Q: How does a nanobody grip a surface where charged helical side chains sit beside a proline-containing loop? The target is the Filamentation induced by cAMP protein Fic-like C-terminal domain-containing protein.

Target sequence: MTPQATPQGTPQATQKNVTNKITALLEYCIEPRSRVEIQEFMGLKDREYFRLEILNPLIREGKLLLTIPEKPTSPNQKYYSYLKDPNHV

Starting nanobody: EVKLVESGGGLVQPGGSLRLSCAASGFTLSNYEMGWYRQTPGKQRDLVADILNDADISYGDSVKGRFTISRDNTKNTVYLQMNSLKPEDTAVYYCARLALTYIGEYDYWGQGTQVTVSS

Co-folded model of the target and the binder:
């Protein structure tokens, strides 16, 4: 008489988890973070995917900013969220 | 104008070595992440190596320990040292300026250099 729910697989977790994590990433980066720290926070091993789909779009949109904008490749570079700046829109 | 010119490809036997060069002009090399990609017919380009700076370098799994990316900012040139070459390394190798910075909105590619590893 009592029907049981069949366990469902979770094959879609990777892409949806990345999308849901963007808000958390921007809060994580209120304190400046290195590129490695951000990639580790997102749980992404693929550096090309991280660069193209996460890092570059956030910088292009003005949501992540650089602590050393004059030298984008600096080994001391950190990234911080626009949420840190009280004048952000 | 941004220009990337690859050289150093050729025919080599298995176990041999080659050094590829990518001469860059039209931009300051040290301001960009640079990469080497390769492509065999009918396949997508694969990342071989990229370099943001000397402490931030990445390699494709199939080339780790055999290939080394480096750059000389005074010569505006990126290098790929390829050791212990295998037939599966046969491909056209491309140098790329990768779109990491605000200055570049998209990747730039060279024309490619052929590497052939065969007996």
């Amino acid at each position: 008489m009592t029907p049981q729910a069949t366990p469902q697989g979770t094959p879609q977790a990777t892409q949806k988890n990345v999308t849901n994590k963007i808000t958390a990433l921007l809060e994580y980066c209120i304190e400046p973070r290195s590129r490695v720290e951000i990639q580790e926070f997102m749980g992404l091993k693929d550096r090309e995917y991280f660069r193209l789909e996460i890092l570059n779009p956030l910088i292009r949109e003005g949501k992540l900013l650089l602590t050393i904008p004059e030298k984008p490749t600096s080994p001391n570079q950190k990234y911080y969220s626009y949420l840190k700046d009280p004048n952000h829109v | 104008e941004v220009k990337l010119v690859e050289s150093g490809g050729g025919l080599v036997q298995p176990g041999g070595s080659l050094r590829l060069s990518c001469a860059a002009s039209g931009f300051t090399l040290s301001n960009y992440e640079m990469g080497w990609y390769r492509q065999t017919p009918g396949k997508q380009r694969d990342l071989v190596a990229d370099i943001l700076n000397d402490a931030d370098i990445s390699y494709g799994d199939s080339v780790k320990g055999r290939f080394t990316i480096s750059r000389d900012n005074t010569k505006n040139t990126v290098y790929l040292q390829m050791n212990s070459l295998k037939p599966e390394d046969t491909a056209v190798y491309y140098c790329a300026r990768l779109a990491l910075t605000y200055i570049g909105e998209y990747d730039y590619w060279g024309q490619g250099t052929q590497v052939t590893v065969s007996s």

A: It has to accommodate charge and shape together, since burying a charged group without a partner is costly. Every structure and outcome here is predicted, not measured. Numbering runs sequentially along each chain, without an antibody scheme.

Q: In the binder, Ser30 hydrogen-bonds through backbone to target Thr73, and Asp56 forms a salt bridge with target Arg47. Following S30L and D56Y, how does the design compare with the start?

A: It is predicted to bind far worse, with no reliable pose. Losing the charge pair may contribute, but the mutations are not separated. The start remains the parent, the best design so far.

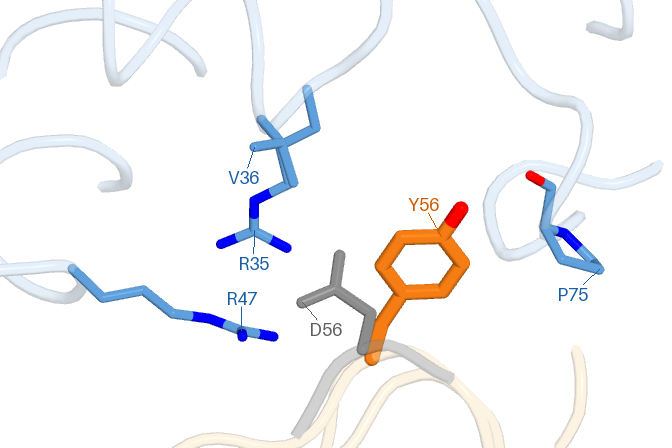
D56Y overlaid on the parent's pose, with the old side chain gray, the new one orange, and target Arg35, Val36, Arg47 and Pro75 blue. In every panel, a dashed line is a polar contact in that particular model; a bond that most other predictions lack is treated as absent in the text.

Q: Binder Leu52, in CDR2, rests against target Thr73, while binder Ile57 grazes target Arg47. Is binding preserved with L52I and I57T?

A: Preserved and improved, by prediction, so both carry forward. Ile52 reaches target Arg35, Arg47 and Thr73, while Thr57 stays peripheral and binder Glu33 loses its bridge to target Arg47. Isoleucine's branching may fit better, though neither mutation is isolated.

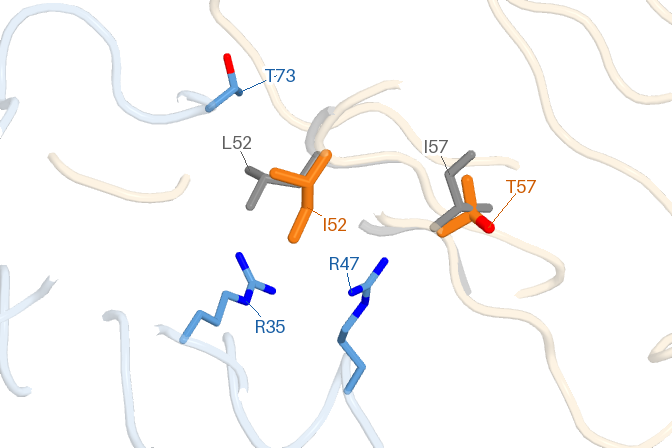
L52I and I57T beside target Arg35, Arg47 and Thr73.

Q: I52N replaces that isoleucine, and I103Q changes a CDR3 residue with no stable contact. How does this design bind?

A: Far more weakly than the parent in the model, which finds no dependable pose. A polar amide plausibly substitutes poorly for Ile52's nonpolar packing, although I103Q could contribute.

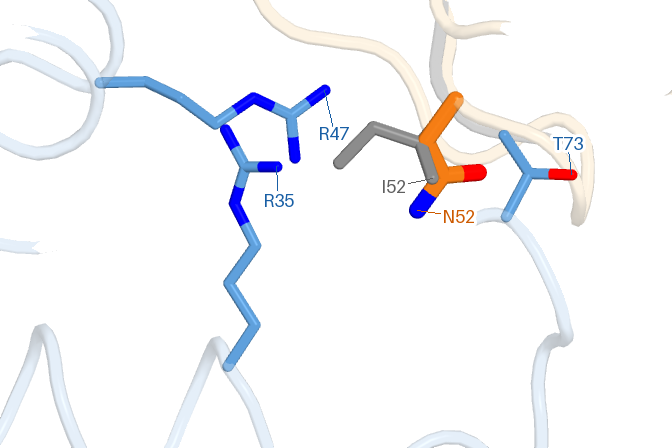
I52N overlaid on the parent's pose, with target Arg35, Arg47 and Thr73.

Q: Binder Thr101, in CDR3, only brushes target Ile59. In which direction does T101P push binding?

A: Upward, in the prediction, making this the parent. Pro101 nestles against target Asn56, Ile59 and Arg60. Binder Glu105 gains a backbone hydrogen bond to target Arg60, while binder Ala99 loses those to target Arg51 and Asn56. The ring probably adds packing and stiffens the loop.

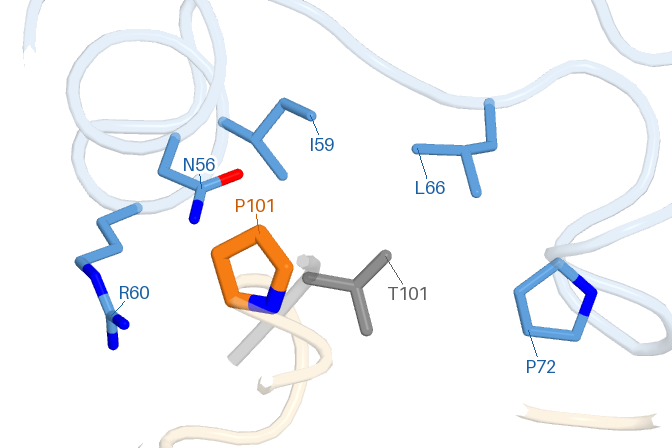
T101P among target Asn56, Ile59, Arg60, Leu66 and Pro72.

Q: P101G removes that ring, and N53S changes a CDR2 residue hydrogen-bonded to target Thr73's backbone. How does affinity compare?

A: Predicted affinity falls far short of the parent's, and no convincing pose emerges. Glycine may loosen the loop and serine may be too short for the bond; either could be responsible.

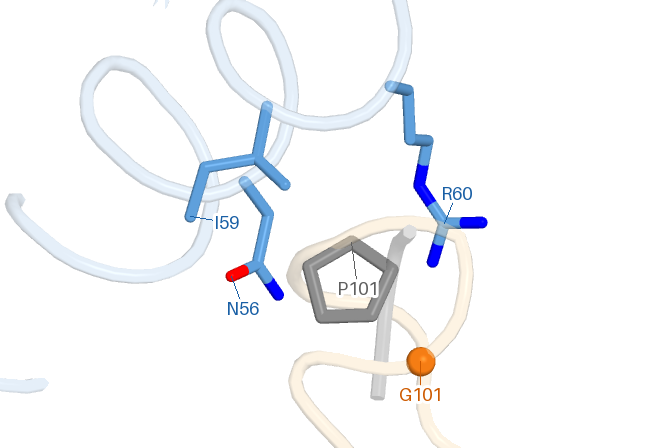
P101G overlaid on the parent's pose, with target Asn56, Ile59 and Arg60.

Q: Binder Ser58 lies against target Arg47, and binder Gly104 has no steady partner. Would S58G with G104D hold the target more firmly?

A: Yes, more firmly as modelled, and both are kept. Gly58 hardly meets target Arg47, which also loses its packing with binder Ile52. Asp104 takes over binder Glu105's backbone hydrogen bond to target Arg60. Extra negative charge near arginine might help, but the contacts offer no clear explanation.

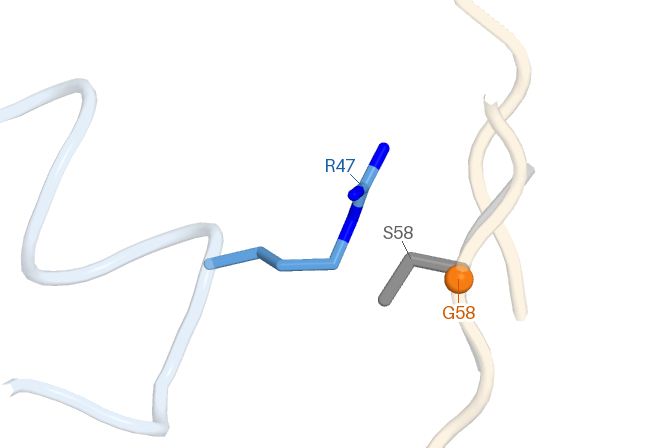
S58G beside target Arg47.

Q: Binder Ile52 now sits against target Arg35 and Thr73. Following I52E, how does binding compare?

A: It is predicted to be far worse than the parent's, without a trustworthy pose. Despite the nearby arginines, this position seems to need nonpolar packing more than charge.

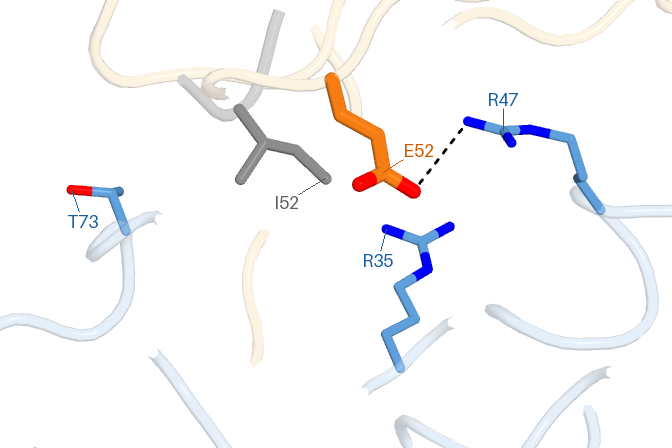
I52E with target Arg35, Arg47 and Thr73.

Q: Binder Pro101 contacts target Asn56, Ile59 and Arg60, and binder Tyr102 leans on that same Ile59. Is binding preserved with P101T and Y102R?

A: No, predicted binding is greatly reduced. The pose shifts, leaving Thr101 skimming target Pro72 and Thr73, and Arg102 skimming only the latter. Lost packing and added positive charge near a basic surface are both plausible causes.

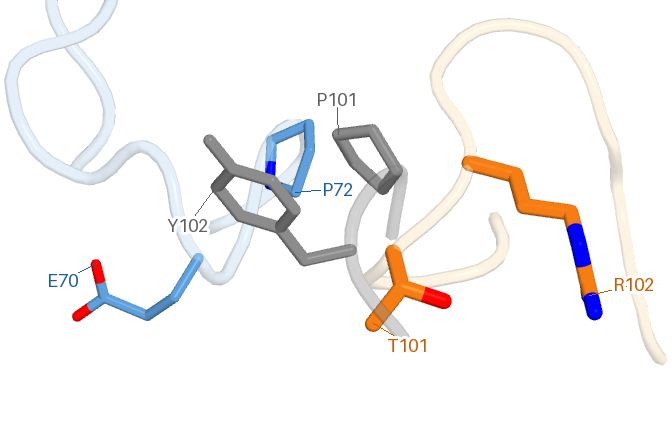
P101T and Y102R near target Glu70 and Pro72, with the parent overlaid on the new pose.

Q: Binder Tyr32, in CDR1, makes only glancing contact with target Thr73. Describe how the Y32Q design binds.

A: More weakly than the parent, according to the model. Gln32 makes the same faint contact, so the interface does not explain it. Perhaps the aromatic ring supports the binder's own loops.

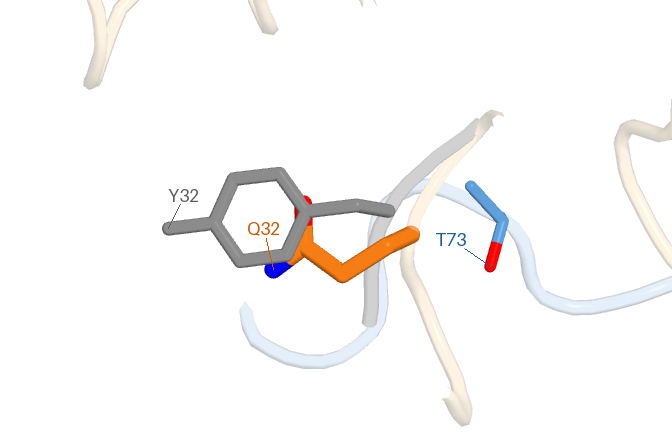
Y32Q beside target Thr73.

Q: Binder Asp50, in CDR2, forms a salt bridge with target Arg47. Which way does D50Y push binding?

A: Sharply downward in the prediction, with no settled pose. Tyrosine removes the complementary charge and probably crowds the site.

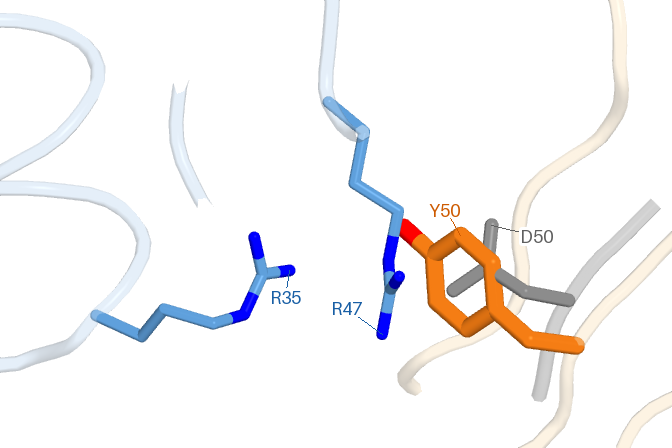
D50Y with target Arg35 and Arg47.

Q: Binder Gly58 scarcely reaches target Arg47. How does G58Y compare in affinity?

A: Its expected affinity closely matches the parent's, and it is not kept. Tyr58 and binder Leu47 and Asp50 now press against target Arg47, while Leu47 leaves target Glu48. There is apparently room for bulk here, but little reward.

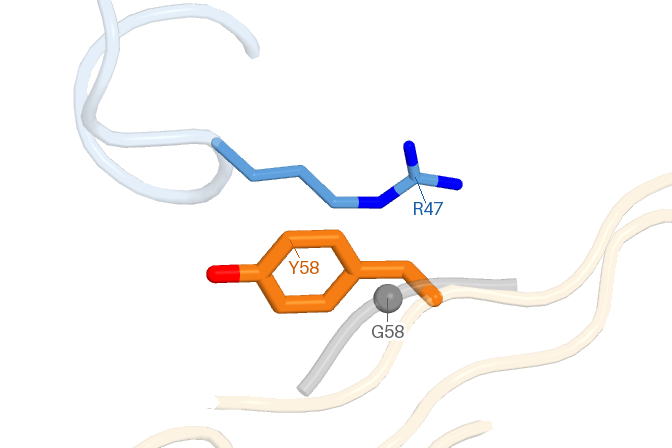
G58Y beside target Arg47.

Q: Binder Glu33, in CDR1, has a salt bridge to target Arg35. Would E33N give a firmer hold?

A: Yes, the computed hold is firmer, and this becomes the parent. Asn33 lightly touches target Arg51 and Thr73, while binder Asp56 picks up a bridge to target Arg35. That arginine may be better served by its new partner, making the glutamate unnecessary.

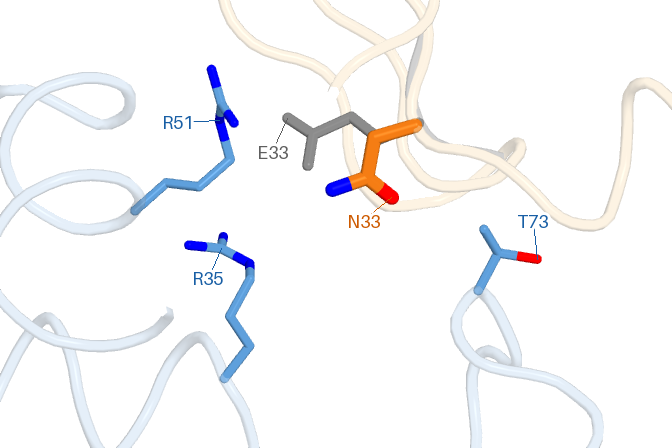
E33N with target Arg35, Arg51 and Thr73.

Q: Binder Ser30 now hydrogen-bonds to target Lys71 and Thr73, and binder Tyr102 still meets target Ile59. Following S30I and Y102A, how does the design compare?

A: It is predicted to bind far worse, in a shifted pose. Ile30 keeps only the backbone bond to target Thr73, and Ala102 grazes target Asn56 and Arg60. Binder Asn31 loses target Lys71, and binder Pro101 loses target Arg60. Removing either the serine hydroxyl or the aromatic ring could be the cause.

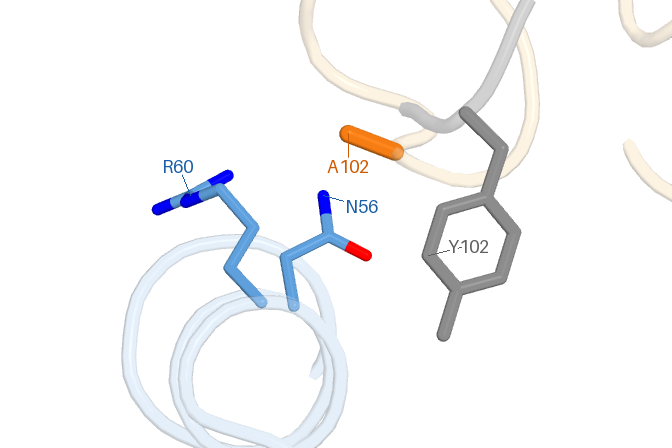
Y102A near target Asn56 and Arg60, with the parent overlaid on the new pose.

Q: Binder Tyr32 brushes target Thr73, while binder Pro101 fits against target Asn56, Ile59 and Arg60. Is binding preserved with Y32I and P101S?

A: No, modelled binding drops steeply. Ile32 remains marginal, Ser101 just skims target Asn56 and Arg60, and binder Ser30 loses its bonds to target Lys71 and Thr73. Both loops may be less well held, though each mutation's share is unknown.

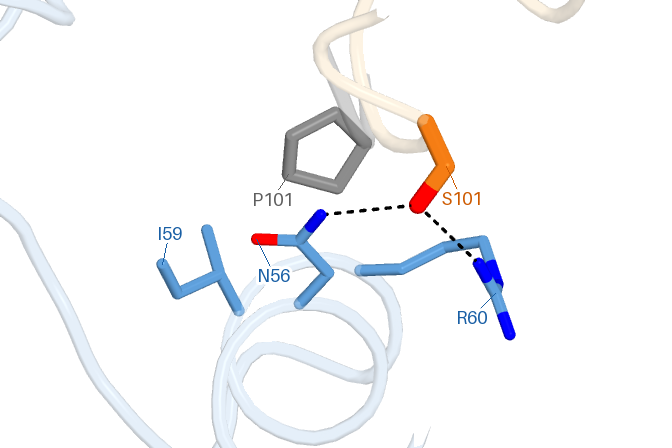
P101S with target Asn56, Ile59 and Arg60.

Q: Binder Asp50 pairs with target Arg47, and binder Asp107, in CDR3, now hardly contacts target Arg51. Where do D50T and D107P push binding?

A: Far downward, by prediction, leaving no credible pose. As with D50Y, the lost salt bridge is a likely factor, though proline could also distort CDR3.

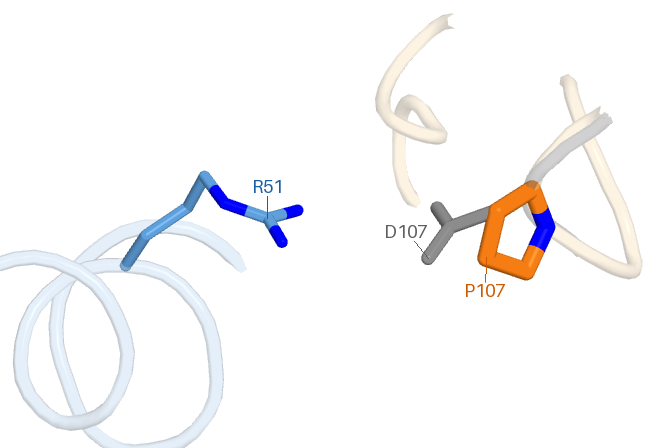
D107P overlaid on the parent's pose, with target Arg51.

Q: Binder Tyr102 rests on target Ile59. How does Y102F compare in affinity?

A: It closely matches the parent in the prediction, so the parent stays. Phe102 keeps the same contact, suggesting that the hydroxyl is dispensable.

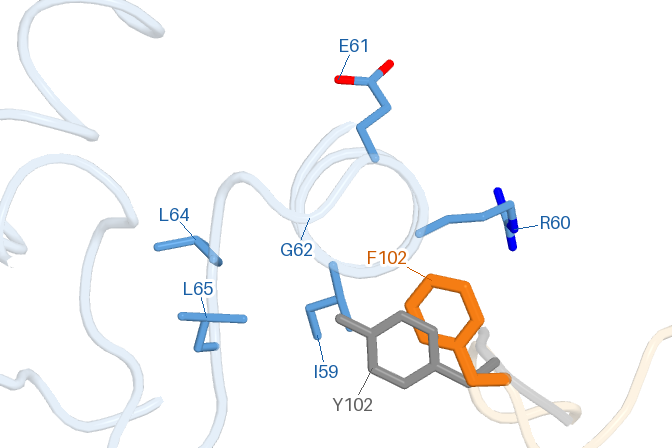
Y102F with target Ile59, Arg60, Glu61, Gly62, Leu64 and Leu65.

Q: Which design ranks highest overall?

A: The one carrying E33N, L52I, I57T, S58G, T101P and G104D. It is predicted to bind far better than the start, with a confidently modelled interface.

Its sequence: EVKLVESGGGLVQPGGSLRLSCAASGFTLSNYNMGWYRQTPGKQRDLVADIINDADTGYGDSVKGRFTISRDNTKNTVYLQMNSLKPEDTAVYYCARLALPYIDEYDYWGQGTQVTVSS

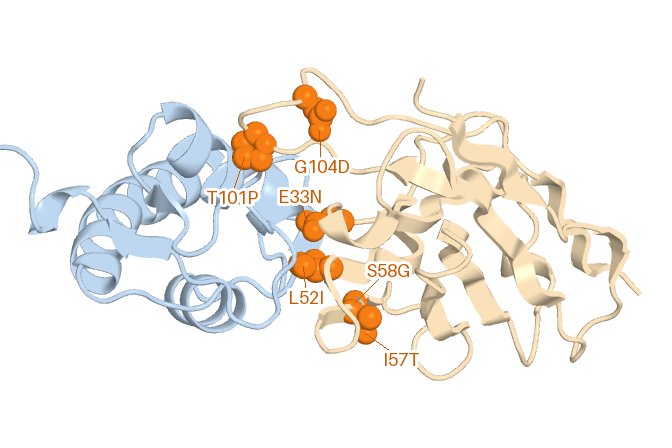
The whole final complex, with the target pale blue, the binder pale orange, and side chains that differ from the start as orange spheres.

Q: What does this target want from a binder?

A: The predictions favor well-placed acids alongside nonpolar packing. Binder Asp50 and Asp56 pair with target Arg47, and Asp56 also with target Arg35. Binder Ile52 supplies a branched hydrocarbon against target Arg35 and Thr73. In CDR3, they favor proline at 101 and an aromatic ring at 102, both against target Ile59.

Binder Ser30, Asn31 and Asn53 hydrogen-bond to the target loop at Lys71 and Thr73. Binder Tyr37 and Leu47 meet target Glu48, and binder Leu98 and Leu100 meet target Arg51 and Pro72 respectively, though no mutation tests these four binder residues.

The predictions also prefer tyrosine at binder position 32 and asparagine over glutamate at 33, while 58 tolerates glycine or tyrosine. They disfavor designs that make 52 polar, give up the acid at 50 or 56, or strip the rings from 101 or 102, although much of that evidence comes from paired mutations.